# Antibody recognition of Protein S100-A5

Target, Protein S100-A5: METPLEKALTTMVTTFHKYSGREGSKLTLSRKELKELIKKELCLGEMKESSIDDLMKSLDKNSDQEIDFKEYSVFLTMLCMAYNDFFLEDNK

Starting antibody Fv, numbered sequentially along each chain: VH: EVQLVQSGAEVKEPGSSVKVSCKASGGNFSSLLISWVRQAPGQGLEWMGVILASSGLANYAQKFQGRVTITADESTTTVYMELSSLRSDDTALYYCARIAGELGGSPLAGKTLDPWGQGTLVTVSS VL: AIRMTQSPSSLSASVGDRVTITCRASQSVDNDLNWYQQKPGKAPKVLIYGASSLESGVPSRFSGSGSGTDFTLTISRLQPEDFATYYCQQQKGGRFSFGGGTKVEIK

Predicted complex (target, then binder):
Amino acid sequence: METPLEKALTTMVTTFHKYSGREGSKLTLSRKELKELIKKELCLGEMKESSIDDLMKSLDKNSDQEIDFKEYSVFLTMLCMAYNDFFLEDNK
Amino acid sequence: EVQLVQSGAEVKEPGSSVKVSCKASGGNFSSLLISWVRQAPGQGLEWMGVILASSGLANYAQKFQGRVTITADESTTTVYMELSSLRSDDTALYYCARIAGELGGSPLAGKTLDPWGQGTLVTVSS
Amino acid sequence: AIRMTQSPSSLSASVGDRVTITCRASQSVDNDLNWYQQKPGKAPKVLIYGASSLESGVPSRFSGSGSGTDFTLTISRLQPEDFATYYCQQQKGGRFSFGGGTKVEIK
């Protein structure tokens, strides 16, 4: 029986490959594929093109306009941290 | 697009409790972060707390710690705010609002409250 | 908790005037500051996010500036529909706080 955390991990992997397999390299997400992944899999509201550009710039360390699985994993971790911020203690 | 519809106005006695509902539609309920904000007559906005709907994990403003409980029911896609030990200065319009974020160089940058529910007037008689 | 001090608490102005509202944070909130407009009987509405970014559908006469602890909302040419109360809101970290509000009355 898969635990909820194990299911979450496998879901993250499966989701990457669902979108990276659509065009170009099957091992990376293009800008278009990343935009579709965010829109369809995450409830983050309507995205401006400038917002996607900024996200690409922050994640795409080698500036090849592609997001590999490592960079995608960093993005998901940043989202987790952003959710967790709401449950941290106040500064005194 | 997310819409938030709240329960109707309530009149309460001092010392009692009130439980206000906030039904969400249009969106993925389990990923919603919902805040509660109140506004006393003629006063400003006051943040009360937040819940992650999927887990029921909640955090509260220090002023309300111990008196407020925020919960979620996935089966009805509804978030609740319960305030206990009511007193006359708890008379206010109570709003639920979704935490929205803009994707920039950092996830959830520009965290705003959008949309808001229509508000629920709670009157505590003296 | 980060306290937000908003000034003035109220002001009166004529249509066409330039209106400036300020907000000061008790500690740096970087650019994590939003502005809301609230009309009587209505829920607040986002005008500005991230200190200076204009929300979609908001008229260009609204602008925001500042960073760190000092922030300004400007209405360049006040219109009759701008009669409302305005709030700043800090969003640094996971806990929000609001300024006390500025009521804008049109003469």
């Amino acid at each position: 029986m898969e635990t909820p955390l194990e299911k979450a991990l496998t879901t993250m992997v499966t989701t990457f490959h669902k979108y990276s397999g659509r065009e170009g390299s099957k091992l990376t997400l293009s800008r278009k594929e990343l935009k579709e992944l965010i829109k369809k899999e995450l409830c983050l509201g309507e995205m401006k093109e400038s917002s996607i550009d900024d996200l690409m710039k922050s994640l795409d360390k080698n500036s090849d306009q592609e997001i590999d699985f490592k960079e995608y994993s960093v993005f998901l971790t940043m989202l987790c941290m952003a959710y967790n911020d709401f449950f941290l203690e106040d500064n005194k | 697009e997310v819409q938030l519809v709240q329960s109707g106005a309530e009149v309460k006695e001092p010392g009692s409790s009130v439980k206000v509902s906030c039904k969400a539609s249009g969106g993925n309920f389990s990923s919603l972060l919902i805040s509660w904000v109140r506004q006393a007559p003629g006063q400003g906005l006051e943040w009360m707390g937040v819940i992650l709907a999927s887990s029921g994990l909640a955090n509260y403003a220090q002023k309300f710690q111990g008196r407020v409980t925020i919960t979620a029911d996935e089966s009805t896609t509804t978030v609740y705010m319960e305030l206990s030990s009511l007193r006359s200065d708890d008379t206010a319009l109570y709003y639920c609002a979704r935490i929205a974020g803009e994707l920039g160089g950092s996830p959830l940058a520009g965290k705003t409250l959008d949309p808001w529910g229509q508000g629920t007037l709670v009157t505590v008689s003296s | 908790a980060i306290r937000m001090t908003q000034s003035p608490s109220s002001l009166s102005a004529s249509v066409g005037d330039r209106v400036t509202i300020t907000c000061r944070a008790s500690q740096s909130v970087d650019n994590d500051l939003n502005w809301y407009q609230q009309k009587p009987g209505k829920a607040p509405k986002v005008l500005i996010y991230g200190a200076s970014s204009l929300e979609s559908g908001v008229p260009s006469r609204f602008s925001g500036s500042g960073s760190g602890t000092d922030f300004t909302l400007t209405i360049s040419r006040l219109q009759p529909e701008d009669f409302a109360t305005y709030y700043c809101q800090q969003q640094k970290g996971g806990r929000f706080s609001f300024g006390g509000g500025t009521k804008v009355e049109i003469k």

Every structure and binding effect described here is predicted by computation rather than measured.

## CDR-H3 and its neighbouring loops

The first trial combines VH I99K with VH L108P and scores far below the starting design, which remains the reference. Originally VH I99 rests against target F86 and VH L108 against target A82, but the variant cannot be placed reliably on the target. A charge beside an aromatic ring or a proline constraining the loop could each be responsible.

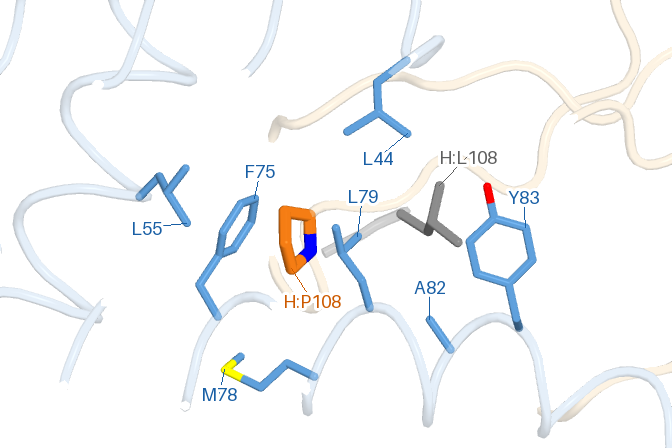
VH L108P overlaid on the reference pose near target M78, L79 and A82, with the old side chain gray, the new one orange and target residues blue. Throughout, dashed lines are the polar contacts of just the one model drawn; the text goes by what most predictions agree on, which may be fewer bonds.

With VH L57F and VL L54M, predicted binding is weaker. The phenylalanine meets target F87 as the leucine did, and VL M54 turns a glancing contact with target K48 into a backbone hydrogen bond. Two other hydrogen bonds disappear, from VH G105 to target S58 and from VL G94 to target D85, so the local gain may be outweighed elsewhere.

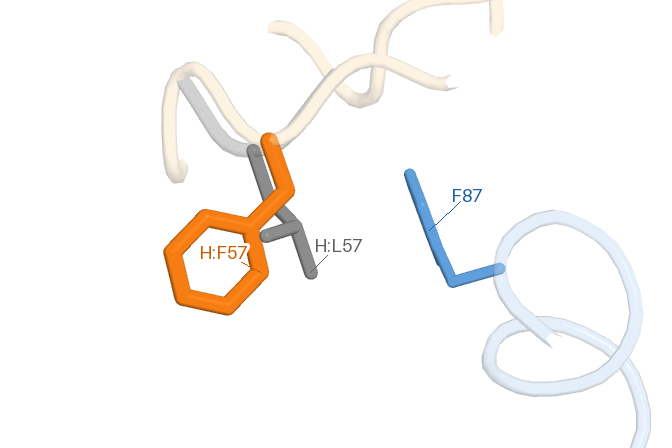
VH L57F beside target F87.

VH G105I with VH P107V scores level with the reference and is not retained. VH I105 lies against target D54, giving up the glycine's bond to S58. VH V107 keeps the proline's contacts with target M78 and L79 but not F75. VH E102 and L108 pick up target K48 and L44, respectively, while VL G94 loses its hydrogen bond. The gains and losses appear to cancel.

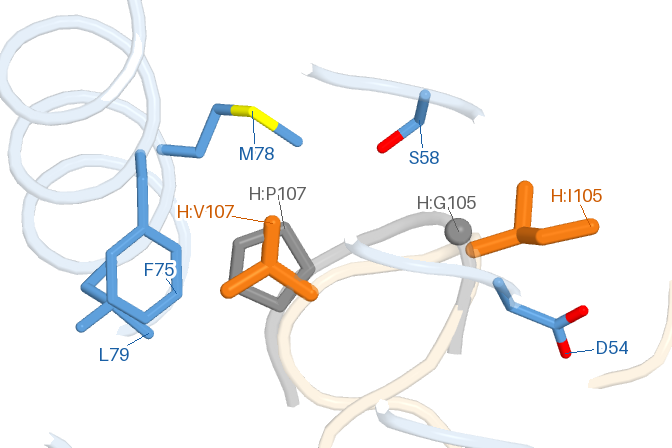
VH P107V and G105I among target D54, S58, F75, M78 and L79.

The modelled interaction gets stronger with VH A109L and VL Q91F. The alanine had no stable contact, whereas the leucine reaches target L79, A82 and Y83, a largely nonpolar stretch of helix suited to a longer aliphatic side chain. VH L108 gains target M78, and VH K111 now packs against target A82 and hydrogen-bonds to its backbone, although VH L52, G105 and P107 each lose a contact. VL position 91 has no stable target contact in either form, making the leucine the likelier contributor, but an indirect effect of the phenylalanine remains possible. Both substitutions enter the reference.

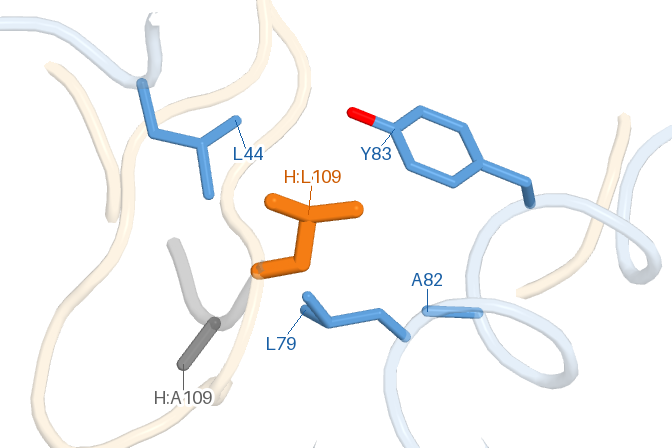
VH A109L with target L44, L79, A82 and Y83.

VH I99V plus VL R95G leaves predicted binding essentially unchanged, and the reference stands. The valine preserves the contact with target F86, while the glycine gives up the arginine's packing and salt bridge with target D90. VH W47 now reaches target F86, and CDR-H3 trades contacts on target A82 for others on D54 and M78. The salt bridge seems dispensable in this setting.

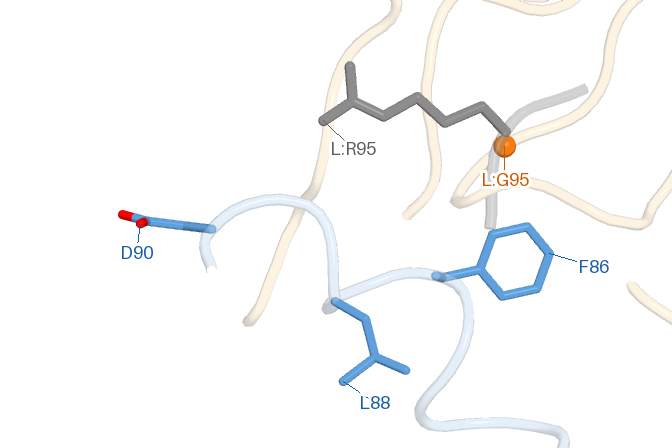
VL R95G near target F86, L88 and D90.

## The surroundings of target D85 and F86, and the tip of CDR-H3

VH V50F together with VH G101D is expected to reduce affinity sharply. In the reference, VH V50 sits against target F86 and VH G101 just brushes target L44 and Y83. The variant has no dependable pose. The larger ring may crowd F86, or the aspartate may be poorly solvated beside nonpolar side chains.

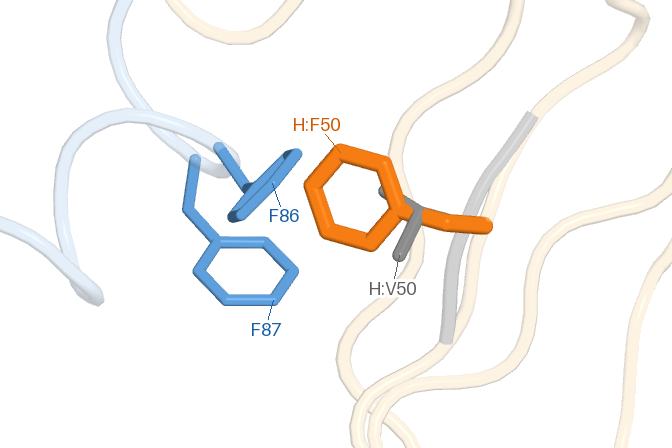
VH V50F superimposed on the reference pose beside target F86 and F87.

Predicted binding is also much weaker for VL S53Y with VL G94L. VL S53 only grazed target K48, while VL G94 made a backbone-to-backbone hydrogen bond with target D85. No reliable complex emerges. One possibility is that so close a backbone approach leaves little room for a leucine side chain.

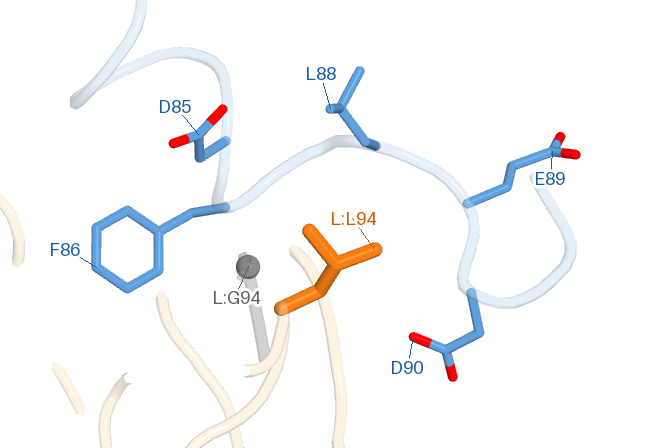
VL G94L near target D85, F86 and E89.

The pairing of VH L109W and VL G94W scores far below the reference. Tryptophans replace both the leucine on target L79, A82 and Y83 and the glycine next to target D85, and the binding mode becomes uncertain. Excess bulk at either site is a plausible cause.

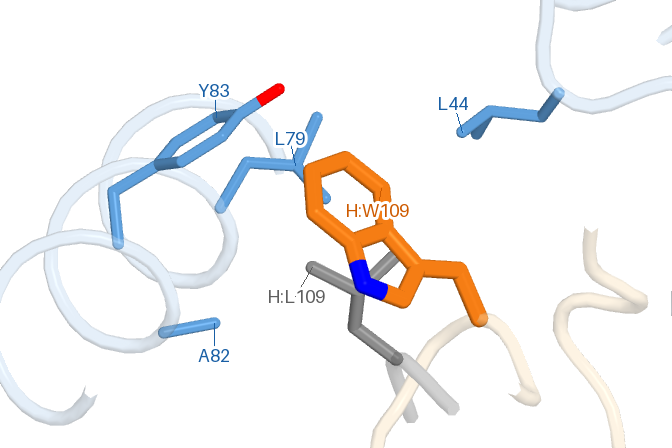
VH L109W with target L44, L79, A82 and Y83.

With VH L103R and VH G105D, the modelled interaction gets weaker. VH L103 had nestled among target I38, L44, M47 and F75, and VH G105 lightly touched target S51 and D54. Neither replacement holds a stable contact. VH K111 also lets go of target A82, while VH N59 gains a hydrogen bond to the backbone of target L88. Removing a leucine from a hydrophobic cluster is the most evident cost, though the aspartate may contribute.

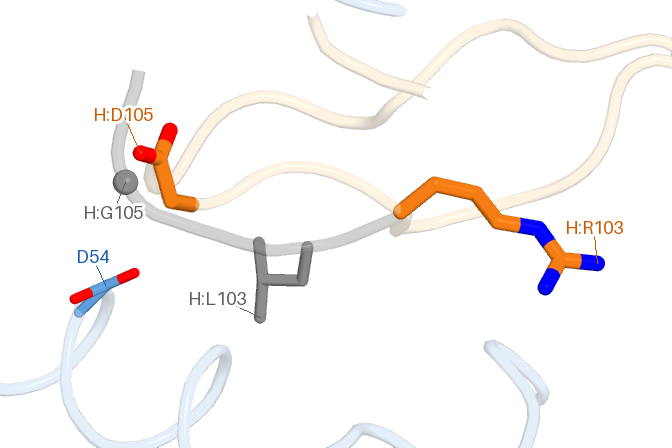
VH L103R and G105D near target D54, with the earlier binder laid onto the new pose.

## The helix bearing target Y83, F86 and F87

VH L52P with VH L57D makes predicted binding far weaker. Both leucines covered target F87, and without them no convincing pose is found. Aspartate is a poor partner for the face of a phenyl ring, and proline may reshape CDR-H2.

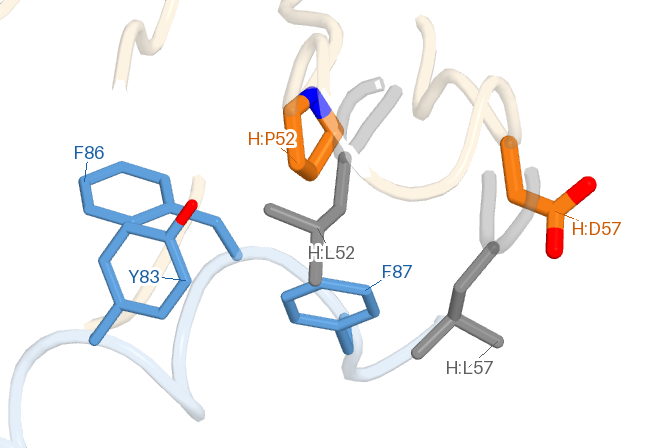
VH L52P and L57D beside target Y83, F86 and F87.

A large drop in affinity is likewise expected from VH L52D and VH N59R. These put charges in place of the leucine on target F87 and the asparagine that hydrogen-bonds to the backbone of target F86. The variant's placement is unresolved, but the result is consistent with an aromatic patch that prefers uncharged neighbours.

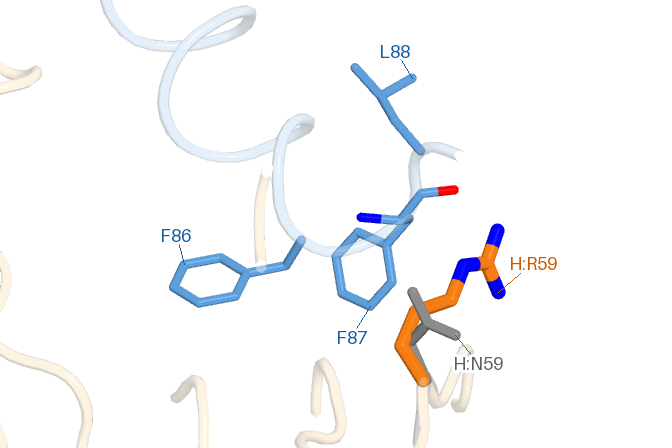
VH N59R overlaid on the reference pose near target F86, F87 and L88.

The next trial, VH N28T with VH L109P, scores below the reference. VH position 28 makes no lasting contact before or after. The proline still meets target L79 and A82 but falls short of Y83, while VH P107 gains target M78. Shorter reach or a stiffer backbone at VH position 109 could explain the decline.

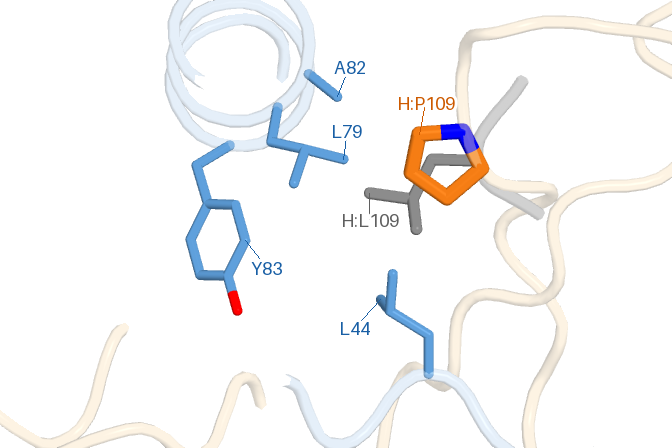
VH L109P among target L44, L79, A82 and Y83.

For VH L33I and VH L57T, predicted binding is weaker. VH L33 spanned target Y83, F86 and F87, but its isomer, branched closer to the backbone, misses F87. VH T57 still touches that ring, with less nonpolar surface to offer. VH R98 gains a hydrogen bond to the backbone of target C43, which apparently does not make up for thinner coverage of F87.

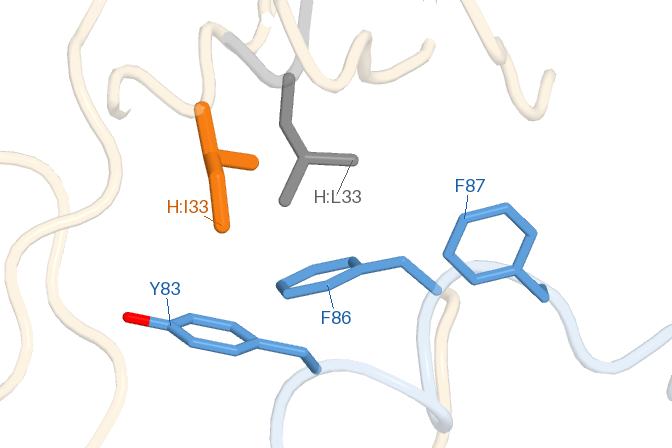
VH L33I facing target Y83, F86 and F87.

The modelled interaction gets much weaker with VH L33G and VH N59G. These remove the side chain spanning the three target rings and the amide bonded to the backbone of target F86. No trustworthy pose remains, as might follow from losing packing and polar anchoring together.

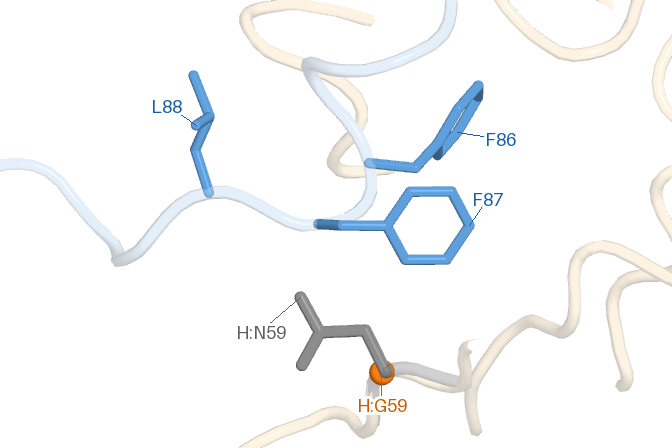
VH N59G superimposed on the reference pose near target F86, F87 and L88.

VH N59M combined with VH L109F is expected to reduce affinity. The methionine exchanges the hydrogen bond to target F86 for packing on F87. The phenylalanine leaves target L79, A82 and Y83 for L55, and the pose shifts. VH L103 loses target L44 and VH K111 loses target A82, although VH L52 and P107 gain target Y83 and A82, respectively. Extra hydrophobic bulk seems here to displace the fit without improving it.

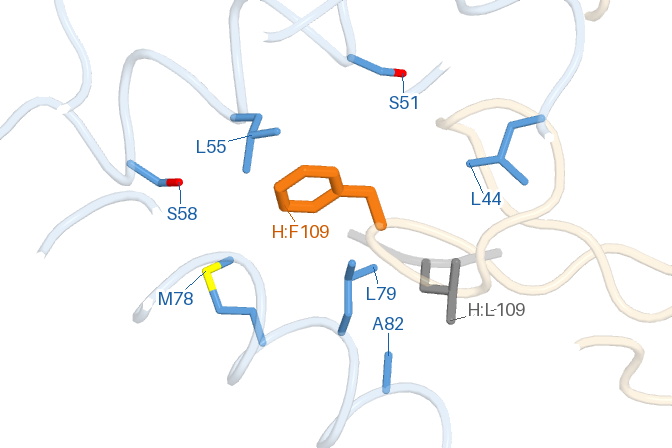
VH L109F with target L44, L55, M78, L79 and A82.

## The glycines of CDR-H3 and CDR-L3

VH G104R with VL G93D scores about the same as the reference and is not carried forward. Like the glycines, the new residues make only glancing contacts: the arginine with target S51 and now D54, the aspartate with target D85. VH L108 gains target F75 and L79, and VH N59 bonds to the backbone of target L88, without a net benefit. These charges are probably tolerated because they stay at the margin.

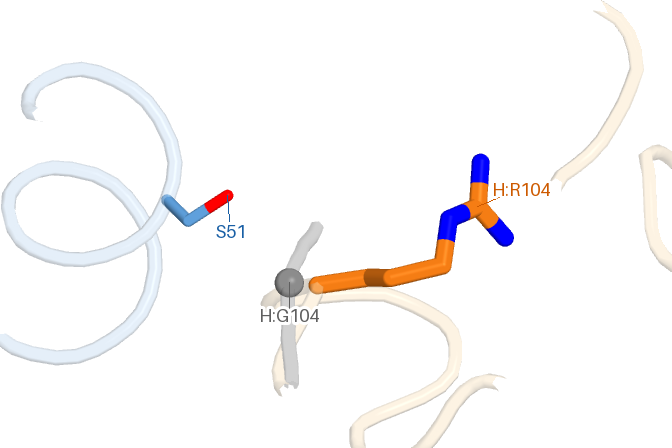
VH G104R beside target S51.

Predicted binding is far weaker with VH L57M and VL G94Y. The substitutions alter the leucine on target F87 and the glycine bonded to target D85, and the complex cannot be modelled with confidence. Leucine, tryptophan and tyrosine at VL position 94 have all accompanied this result, which points to limited space or a need for glycine's flexibility, though none was tested alone.

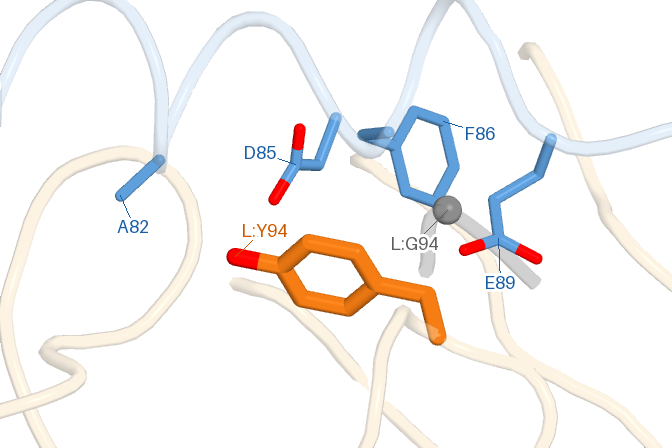
VL G94Y near target A82, D85, F86 and E89.

VH G101I with VH G105E scores far above the reference and replaces it. Where VH G101 only skimmed target L44 and Y83, the isoleucine packs against L44 and forms a backbone-to-backbone hydrogen bond with target G45. VH E102 bonds to the backbone of target E46, and VH S31 and L52 regain target Y83, while VH L109 loses target A82. VH E105 turns the glycine's light touch on target D54 into packing, but brings like charges together, so its role is unclear. A nonpolar side chain settling against the target's loop is a plausible source of the gain and would fit the poor result with aspartate at VH position 101, but the two substitutions were not separated.

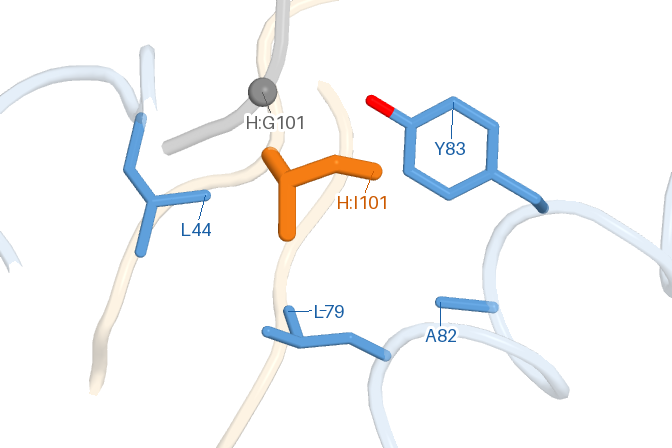
VH G101I with target L44, L79, A82 and Y83.

## The resulting complex

The best design carries VH G101I, G105E and A109L with VL Q91F. Its predicted binding is much stronger than that of the starting design, and its interface is modelled with moderate confidence.

Final sequence: VH: EVQLVQSGAEVKEPGSSVKVSCKASGGNFSSLLISWVRQAPGQGLEWMGVILASSGLANYAQKFQGRVTITADESTTTVYMELSSLRSDDTALYYCARIAIELGESPLLGKTLDPWGQGTLVTVSS VL: AIRMTQSPSSLSASVGDRVTITCRASQSVDNDLNWYQQKPGKAPKVLIYGASSLESGVPSRFSGSGSGTDFTLTISRLQPEDFATYYCQQFKGGRFSFGGGTKVEIK

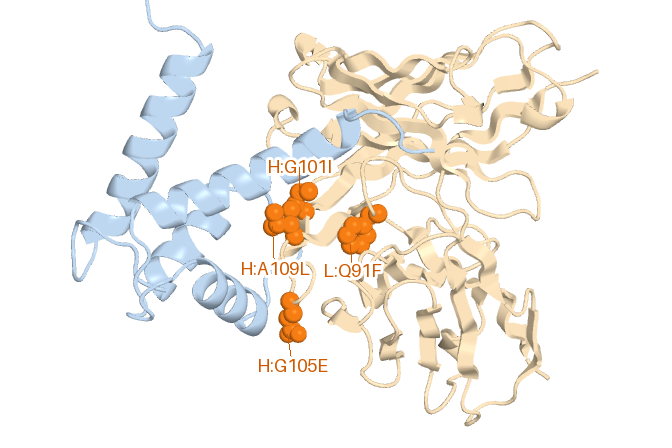
The whole final complex, with the target pale blue, the binder pale orange and the side chains that differ from the start as orange spheres.

## What S100-A5 wants from a binder

The predictions favor aliphatic coverage of two hydrophobic regions, although each position's role is inferred from paired substitutions. Target Y83, F86 and F87 are best served by leucines at VH 33, 52 and 57, valine at VH 50, isoleucine or valine at VH 99, and phenylalanine at VL 96. The region spanning target L44, M47, L55, F75, M78 and L79 suits isoleucine at VH 101 and leucines at VH 103, 108 and 109.

Polar groups support this packing at its edges. VH N59 and R98 hydrogen-bond to the target backbone, and VH K111 pairs with target D85. The salt bridge from VL R95 to target D90 appears less important, and VH 104, VH 105 and VL 93 can accommodate charged side chains.

The predictions argue against charges in the hydrophobic contacts, aromatic rings at VH 50 or 109, prolines at VH 52, 108 or 109, and bulky replacements for VL G94. Above all, they favor medium-sized nonpolar side chains that reach the target's hydrophobic surface while preserving the pose.